The binder covers a largely nonpolar hollow in its target, a nuclear transport factor 2 family protein from an unclassified Amycolatopsis. Strands and helices line the hollow, and loops complete its rim. Every statement about binding comes from a prediction, and the structures too are computed, not measured.

Target sequence: MTQAVVSRETLAEIQDFYARQVQAMDNGRYAEFADTFAEDCAFTPVKNQSTAHGRQAIVAKLDDFARTLSGNGEQRRHWMSMSVIDEAGPGEYDVVSYALVTNTAPGEPPKLHWSGEIVDRLVREGDRLRVRTRAVNSDSIA

Starting binder, 64 residues: SAEEDDQKLIDDLDFLMWAGGLDQEDVRAGLEYIRRFRREHPDAPIDWDDLMDYVLEARRRRRR

A model of the two together, with the target as the first chain:
């Protein structure tokens, strides 16, 4: 059975979902960002195979980030784009996206901090999309 | 074990690189700290704040 190409409406919905998700993260709205993940989600940095389970584990990592690096005046932006979206079943989507992270220190030009690939399973829960699983495949790490 | 604990620290450094707080040179410095600490203290826990102090100080030295 061939996976179906999603409708234009679903494509736009998923693009909007990601835009809102990464802007929440970039603006420190971490509870809003975490809410875009399913309660039973799994988040895996691909090269290390260590998986964070559940929405609360993601929040804990972001709180560590905020405690350690918050207030340094640098502006980070996550850019997710070039998404290939396939319907994996009713209300379930496999999404592979390219992602970049730029970082700009006050008075300096923007710098590329990170490049990689994001592999998601999205699920529909009621009227909401949520990330069920996310695998992060970094282009450059030791 | 110490090995499992150290891997969790490495995973957190990788997460911070994705989250945009650390670059690749920062993660390399963190890995250097972990390796040296474990050599000198085979079973002692590594304190996250000490690790991050080292990483950020190394960053400051590189950017001077």
């Amino acid at each position: 059975m061939t996976q179906a190409v999603v409708s234009r409406e679903t494509l736009a919905e998923i693009q909007d979902f990601y835009a809102r998700q990464v802007q929440a993260m970039d603006n420190g709205r971490y509870a809003e960002f975490a809410d875009t993940f399913a309660e039973d989600c799994a988040f895996t940095p691909v090269k290390n195979q260590s998986t964070a389970h559940g929405r609360q584990a993601i929040v804990a990592k972001l709180d560590d980030f905020a405690r350690t690096l918050s207030g340094n005046g640098e502006q980070r932006r996550h850019w997710m784009s070039m998404s290939v979206i396939d319907e994996a079943g009713p209300g379930e989507y496999d999404v592979v996206s390219y992602a970049l992270v730029t970082n700009t220190a006050p008075g300096e030009p923007p710098k590329l901090h990170w490049s990689g690939e994001i592999v998601d399973r999205l699920v529909r829960e009621g009227d909401r999309l949520r990330v069920r699983t996310r695998a992060v495949n970094s282009d450059s790490i030791a | 074990s110490a090995e499992e604990d150290d891997q969790k620290l490495i995973d957190d450094l990788d997460f911070l690189m994705w989250a945009g707080g650390l670059d690749q040179e920062d993660v390399r410095a963190g890995l250097e700290y972990i390796r040296r600490f474990r050599r000198e203290h085979p079973d002692a826990p590594i304190d996250w704040d000490d690790l991050m102090d080292y990483v950020l100080e190394a960053r400051r030295r590189r950017r001077r």

At the outset, the binder's first helix lies in the hollow, with its W18 against target M25, F43, W114 and V136. Its third helix runs along the target helix bearing R67, T68 and L69. Each round alters the binder, working from the running best.

## Round 1

A19→V + G20→K alters the end of the first helix and the following loop. A19 only grazes target M25, F65, R76 and H78, and G20 sits loosely near target V101, N103 and H113. For binding to the target, the pair is predicted to be detrimental, and it is dropped. No reliable complex emerges. Lysine may crowd the loop, or branched valine may strain the helix.

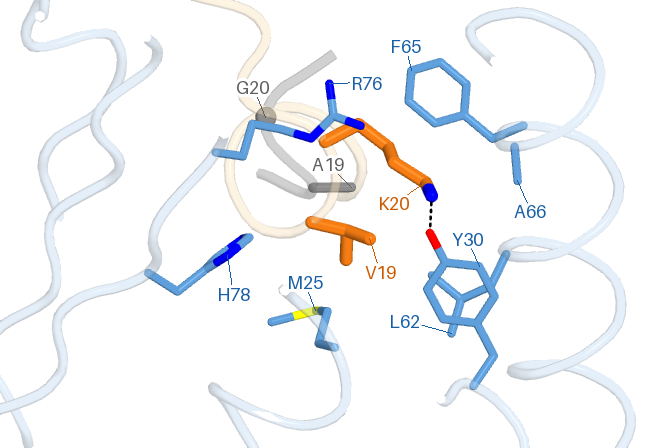
A19→V + G20→K near target M25, F65, R76 and H78, with old side chains in gray, new ones in orange and target residues in blue. Dashes in these pictures mark polar contacts in a single prediction; a bond that most other predictions lack is treated as absent in the text.

## Round 2

Q24→L changes a second-helix residue resting on target S140. For this variant, the predicted strength of binding persists, and the starting design stays. Leucine rests on S140 too, while binder D23 leaves target H113 and binder R63 loses its salt bridge to target E74. A nonpolar side chain apparently adds little at this rim position.

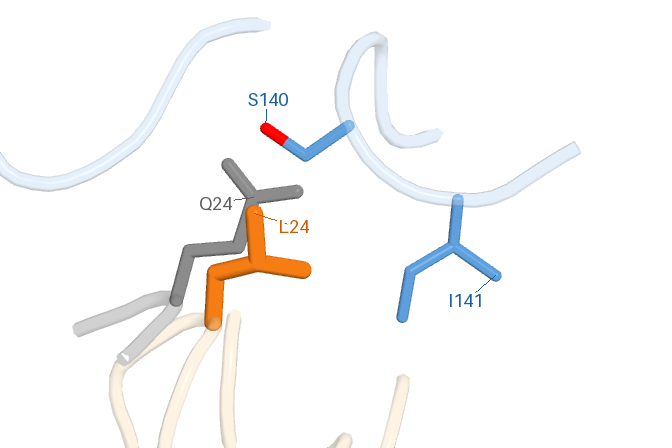
Q24→L beside target S140 and I141.

## Round 3

W18→F + A19→L changes the tryptophan in the hollow and the alanine that grazes target M25 and F65. The variant is predicted to bind more favorably than the running best and takes its place. The binder shifts. F18 keeps the tryptophan's contacts and adds target F33, while L19 packs against target M25, L62 and L69. A smaller ring beside a larger aliphatic group probably fills the hollow more evenly, though neither is tested alone.

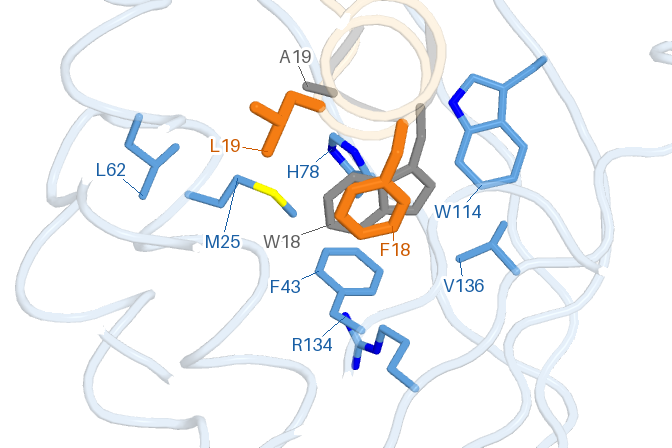
W18→F + A19→L among target M25, F43, L62, W114 and V136.

## Round 4

D14→Y + M17→L lies in the first helix. D14 touches target V46 and hydrogen-bonds to target Q49, while M17 lies against target W114 and I141. Against the target, the pair makes for a better predicted binder and is carried forward. Y14 spans target V46, Q49 and I141, and L17 retains methionine's contacts, including a backbone hydrogen bond to W114. The ring plausibly covers rim surface that aspartate cannot, but leucine may also contribute.

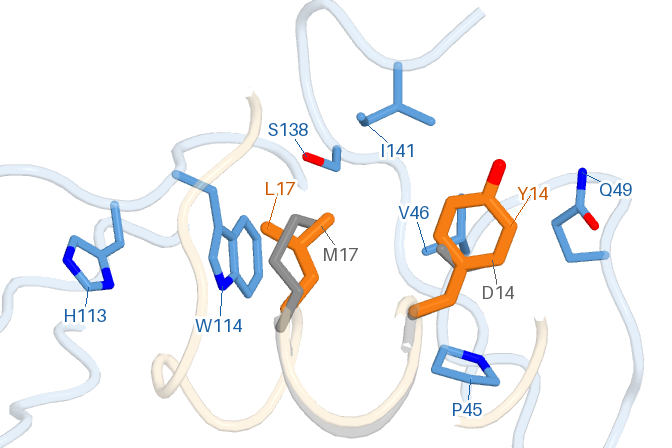
D14→Y + M17→L near target V46, Q49, W114 and I141.

## Round 5

L16→F + G20→A + R63→Q spans the first helix, loop and third helix. L16 contacts target F65 and L69, the G20 backbone bonds to target H113, and R63 touches target K111 and bonds to H113. The combination is predicted to be strongly detrimental to binding and is discarded. With no dependable pose, the cause is uncertain, although even a methyl group might disturb a tight glycine turn.

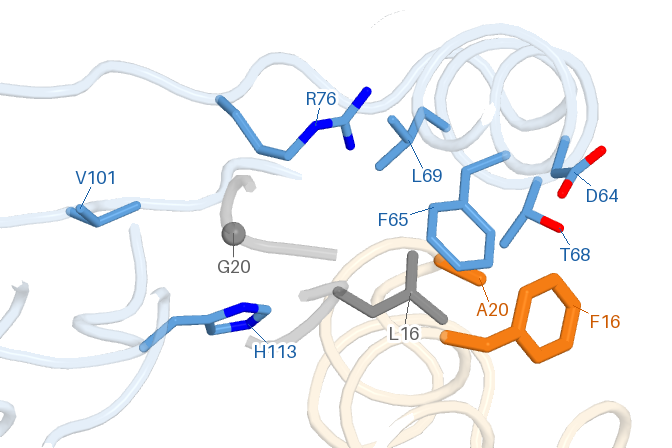
L16→F and G20→A, laid onto the earlier design's pose, near target F65, L69 and H113.

## Round 6

L16→N + G20→N revisits the leucine on target F65 and L69 and the glycine bonded to target H113. Predicted binding shrinks sharply, and the running best stands. Again no convincing complex forms. Asparagine at binder position 16 would put a polar group on a nonpolar patch. This is also the third variant to lose both G20 and its pose, which suggests that the loop needs glycine's small size or flexibility.

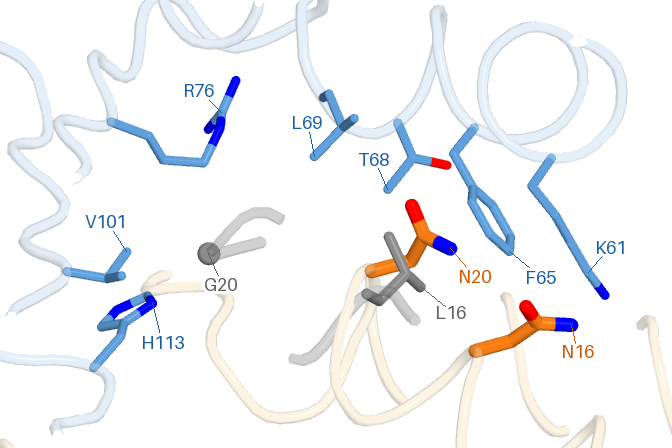
L16→N + G20→N, laid onto the earlier design's pose, near target F65, L69, R76 and H113.

## Round 7

D11→Y + L17→Y changes the first-helix aspartate bonded to target S50 and the leucine on target W114 and I141. The modelled variant binds about as favorably as the running best and is not adopted. Y11 spreads over target P45, S50, T51 and A52, and Y17 adds a hydrogen bond to target S138. However, binder F18 leaves target F33 and binder G20 loses its bond to target H113, so gains at the rim may be offset deeper in.

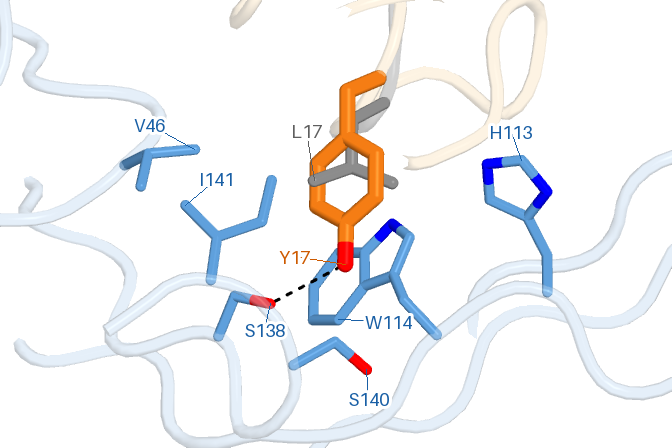
L17→Y near target V46, W114, S138 and I141.

## Round 8

L16→F alone replaces the leucine on target F65 and L69. It makes for a better binder in the prediction and joins the running best. The ring reaches target D64 and T68 as well, and binder W48 gains a hydrogen bond to T68. Broader coverage of this target helix is the likely benefit. The setback in round 5 therefore points to G20→A, R63→Q or their combination with this replacement.

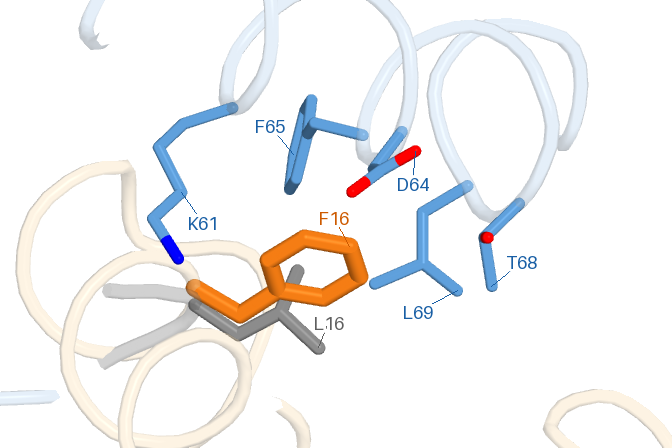
L16→F against target D64, F65, T68 and L69.

## Round 9

F18→Y + D23→S + M52→F changes the ring in the hollow, a loop residue on target H113, and a third-helix residue on target T68 and L69. For binding to the target, the set is computed to be beneficial, and all three are kept. Y18 contacts target F33 and hydrogen-bonds to target R134, while S23 stays on H113 and F52 on T68. A hydroxyl finding a polar partner within the hollow is a plausible explanation, but its share is not isolated.

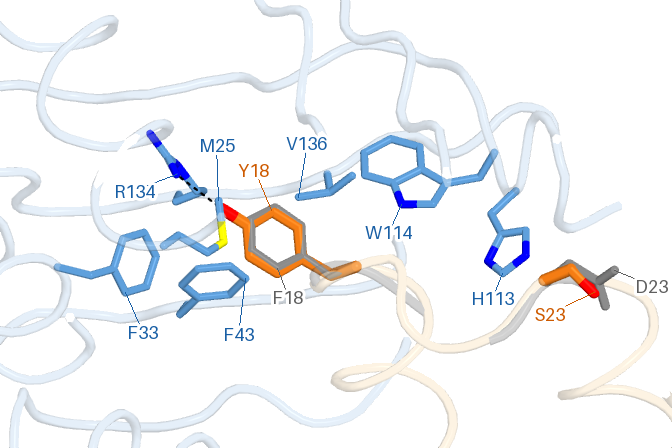
F18→Y and D23→S near target F33, F43, H113, W114 and R134.

## Round 10

Q24→R replaces the glutamine that now both touches target S140 and bonds to its backbone. The predicted strength of binding falls steeply, and glutamine stays. Arginine keeps the touch but not the bond. Binder L17 also loses packing on target W114, S23 on target H113, and R59 its salt bridge to target E74. Since leucine was tolerated earlier, arginine's length or charge may matter more than the missing bond.

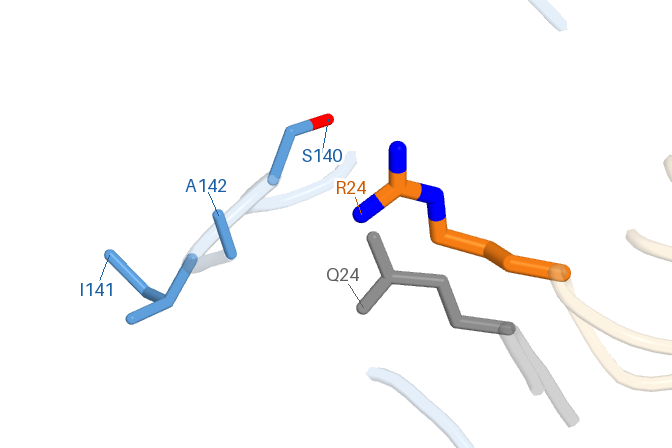
Q24→R beside target S140, I141 and A142.

## Round 11

D11→Q + F16→H + Y18→W changes three first-helix residues, which respectively bond to target S50, cover target F65 and its neighbors, and reach target R134. In simulations of the complex, the variant is predicted to bind far less favorably than the running best and is set aside. Q11 gains bonds to target K61 and the S50 backbone, but H16 touches only target L69, and W18 lacks the contacts with target F33 and R134. These central losses probably outweigh the additions at the edge.

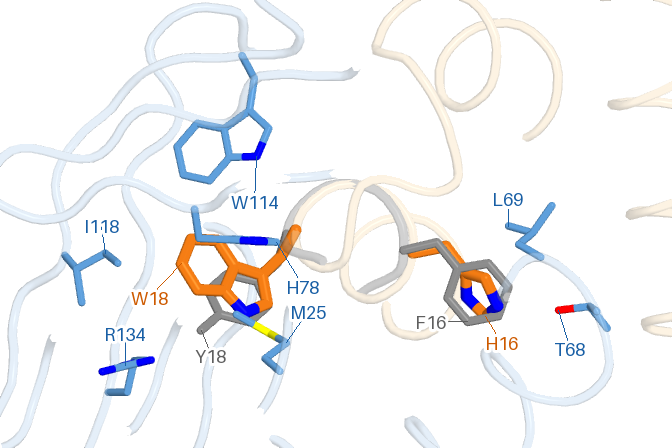
F16→H and Y18→W near target M25, L69, H78, W114 and R134.

## Round 12

Y18→N + S23→F changes the tyrosine in the hollow and the loop serine on target H113. The pair makes for a much worse predicted binder and is rejected. The complex has no trustworthy arrangement. Asparagine would likely leave the space between target M25, F43 and W114 underfilled, though a bulky ring in the loop could also interfere.

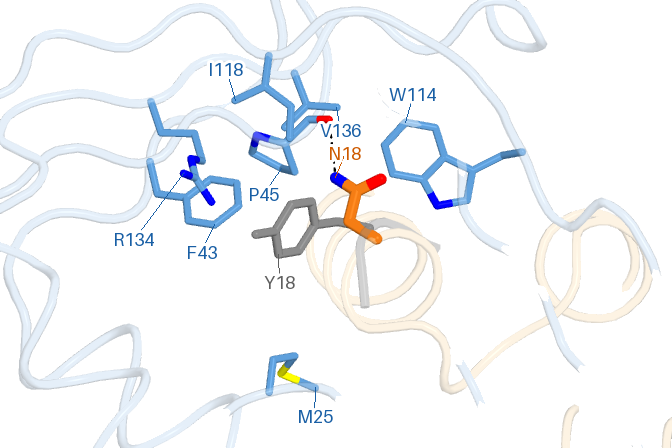
Y18→N among target M25, F43, W114, R134 and V136.

## Round 13

F15→E + G21→K changes a first-helix ring on target F43, P45 and K61, and a loop glycine that skims target F65, L69, R76 and H113. The computed effect on binding is severely detrimental, so neither is retained. E15 forms a salt bridge with K61 but leaves F43. K21 pairs with target E74 but approaches the like-charged R76. The new ion pairs seemingly cannot compensate for lost aromatic packing and possible repulsion.

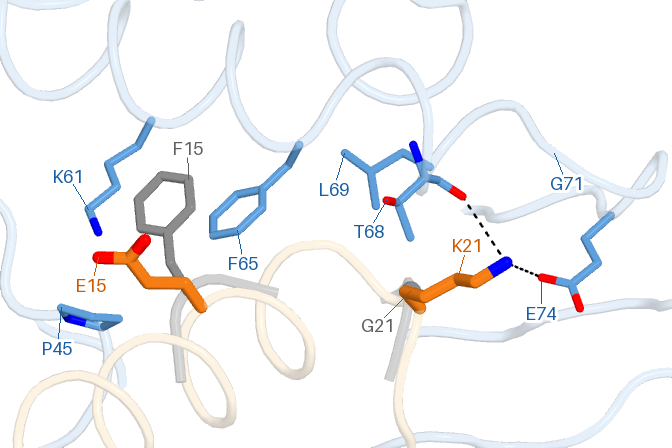
F15→E + G21→K near target P45, K61, F65, T68 and E74.

## Round 14

W48→Y changes a third-helix residue that lies on target D64, R67 and T68 and bonds to T68. Predicted binding persists at about the same strength, and tryptophan remains. Tyrosine gives up D64 but preserves the rest, suggesting that either ring with a hydrogen-bonding group serves here.

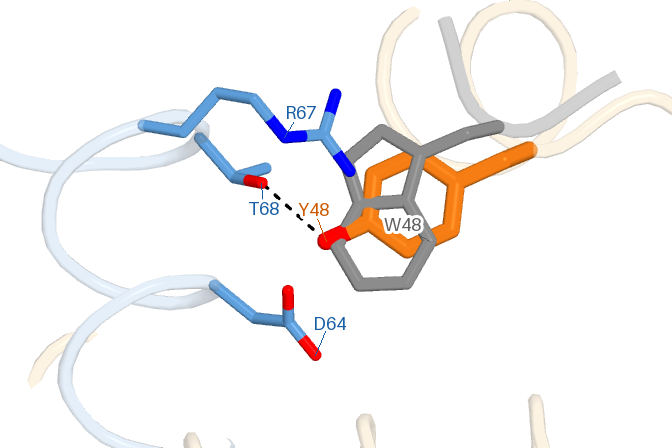
W48→Y against target D64, R67 and T68.

## Round 15

K8→R + L22→M + R59→K makes three conservative changes. K8, in the first helix, grazes target K61. L22, in the loop, touches target L69 and bonds through its backbone to target H113. R59, in the third helix, pairs with target E74. The modelled variant binds less favorably than the running best and is not kept. R8 remains peripheral, M22 keeps the backbone bond but leaves L69, and K59 loses the salt bridge. Either loss could account for the decline.

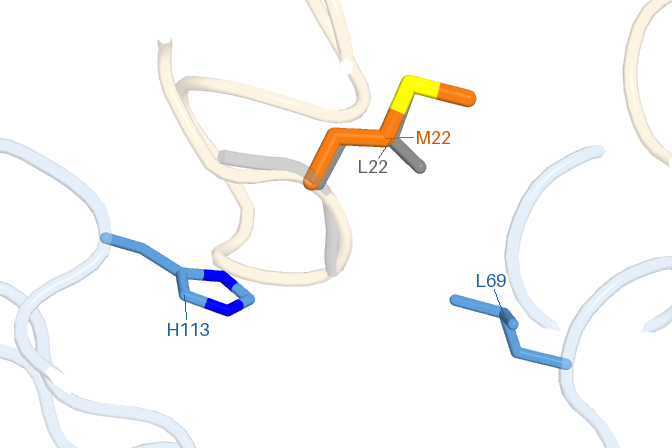
L22→M near target L69 and H113.

## Round 16

F16→Q + D49→Y changes the ring spanning target D64, F65, T68 and L69, and a third-helix aspartate with no stable partner. The prediction is for a worse binder, and the running best is unchanged. Q16 touches only F65, Y49 merely brushes target R67, and binder W48 loses its bond to T68. Reduced nonpolar coverage at binder position 16 is the probable cost.

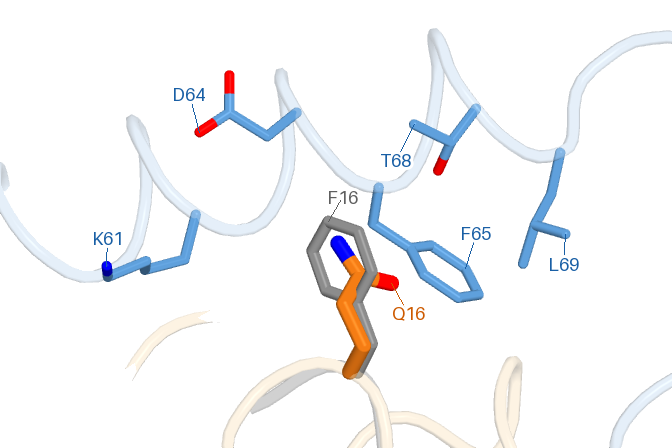
F16→Q near target D64, F65, T68 and L69.

## Round 17

Y14→F + L22→M + D26→S changes the tyrosine on target V46, Q49 and I141, the loop leucine on target L69, and a second-helix aspartate grazing target H113. The set is predicted to be highly detrimental to binding and is dropped. No credible pose results, and the earlier contacts do not explain why: the Y14 hydroxyl has no identified bonding partner, and M22 allowed a pose in round 15.

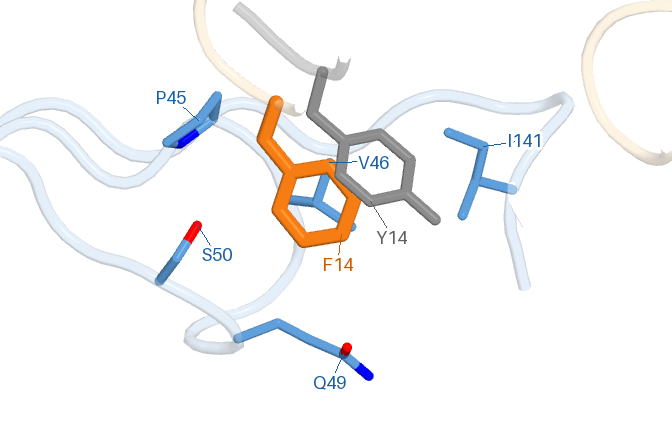
Y14→F near target V46, Q49 and I141.

## Round 18

F15→Y + F16→H changes adjacent first-helix rings, one on target F43, P45 and K61, the other across target D64, F65, T68 and L69. Predicted binding shrinks markedly, and both phenylalanines stay. Y15 keeps the same partners, but H16 holds only F65, and binder Y18 loses target F33. As in round 11, histidine seems too small or polar for this patch, although the added hydroxyl may share responsibility.

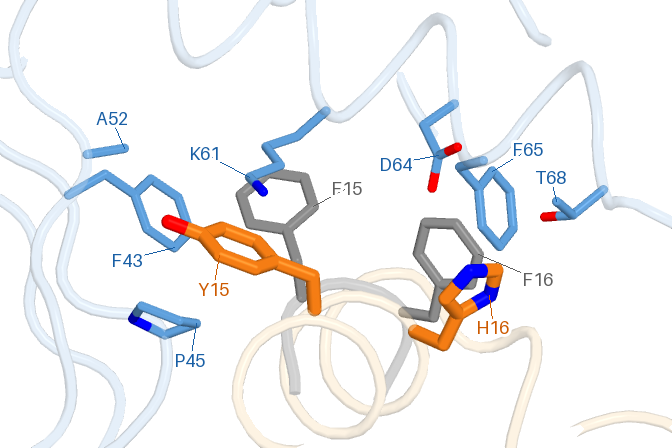
F15→Y + F16→H near target F43, P45, K61, F65 and T68.

## What the predictions favor

The overall best is the round 9 design, which has a confidently modelled interface and is predicted to bind far better than the start. It carries D14→Y + L16→F + M17→L + W18→Y + A19→L + D23→S + M52→F.

Final binder: SAEEDDQKLIDDLYFFLYLGGLSQEDVRAGLEYIRRFRREHPDAPIDWDDLFDYVLEARRRRRR

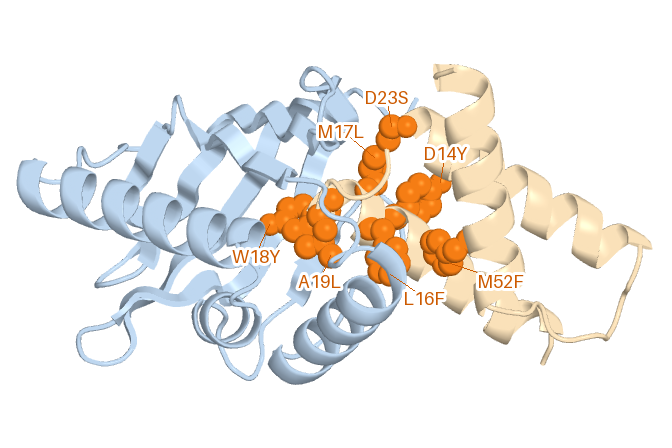
The final complex, with the target in pale blue, the binder in pale orange and side chains that differ from the start as orange spheres.

The predictions favor an aromatic and aliphatic cluster at the end of the binder's first helix. Binder Y18 fills the hollow formed by target M25, F33, F43, W114 and V136 and bonds to target R134, with binder L19 beside it on target M25, L62 and F65. Binder F15 covers target F43 and P45, while Y14 and L17 cover the rim around target V46, W114 and I141. Phenylalanine at binder position 16, along target F65, T68 and L69, is the only gain shown by a lone replacement.

In the binder's loop, the models favor glycine at 20 and leucine at 22, both with backbone bonds to target H113. The third helix adds tryptophan or tyrosine at 48 against target T68, and arginine at 59 opposite target E74.

The clearest replacement to avoid is arginine at binder position 24. Polar side chains at 15, 16 or 18 in place of the favored rings, and any replacement of G20, also accompany poorer predicted binding, though always alongside other changes. Extra rim contacts and salt bridges appear to offer little when they come at the expense of packing in the hollow.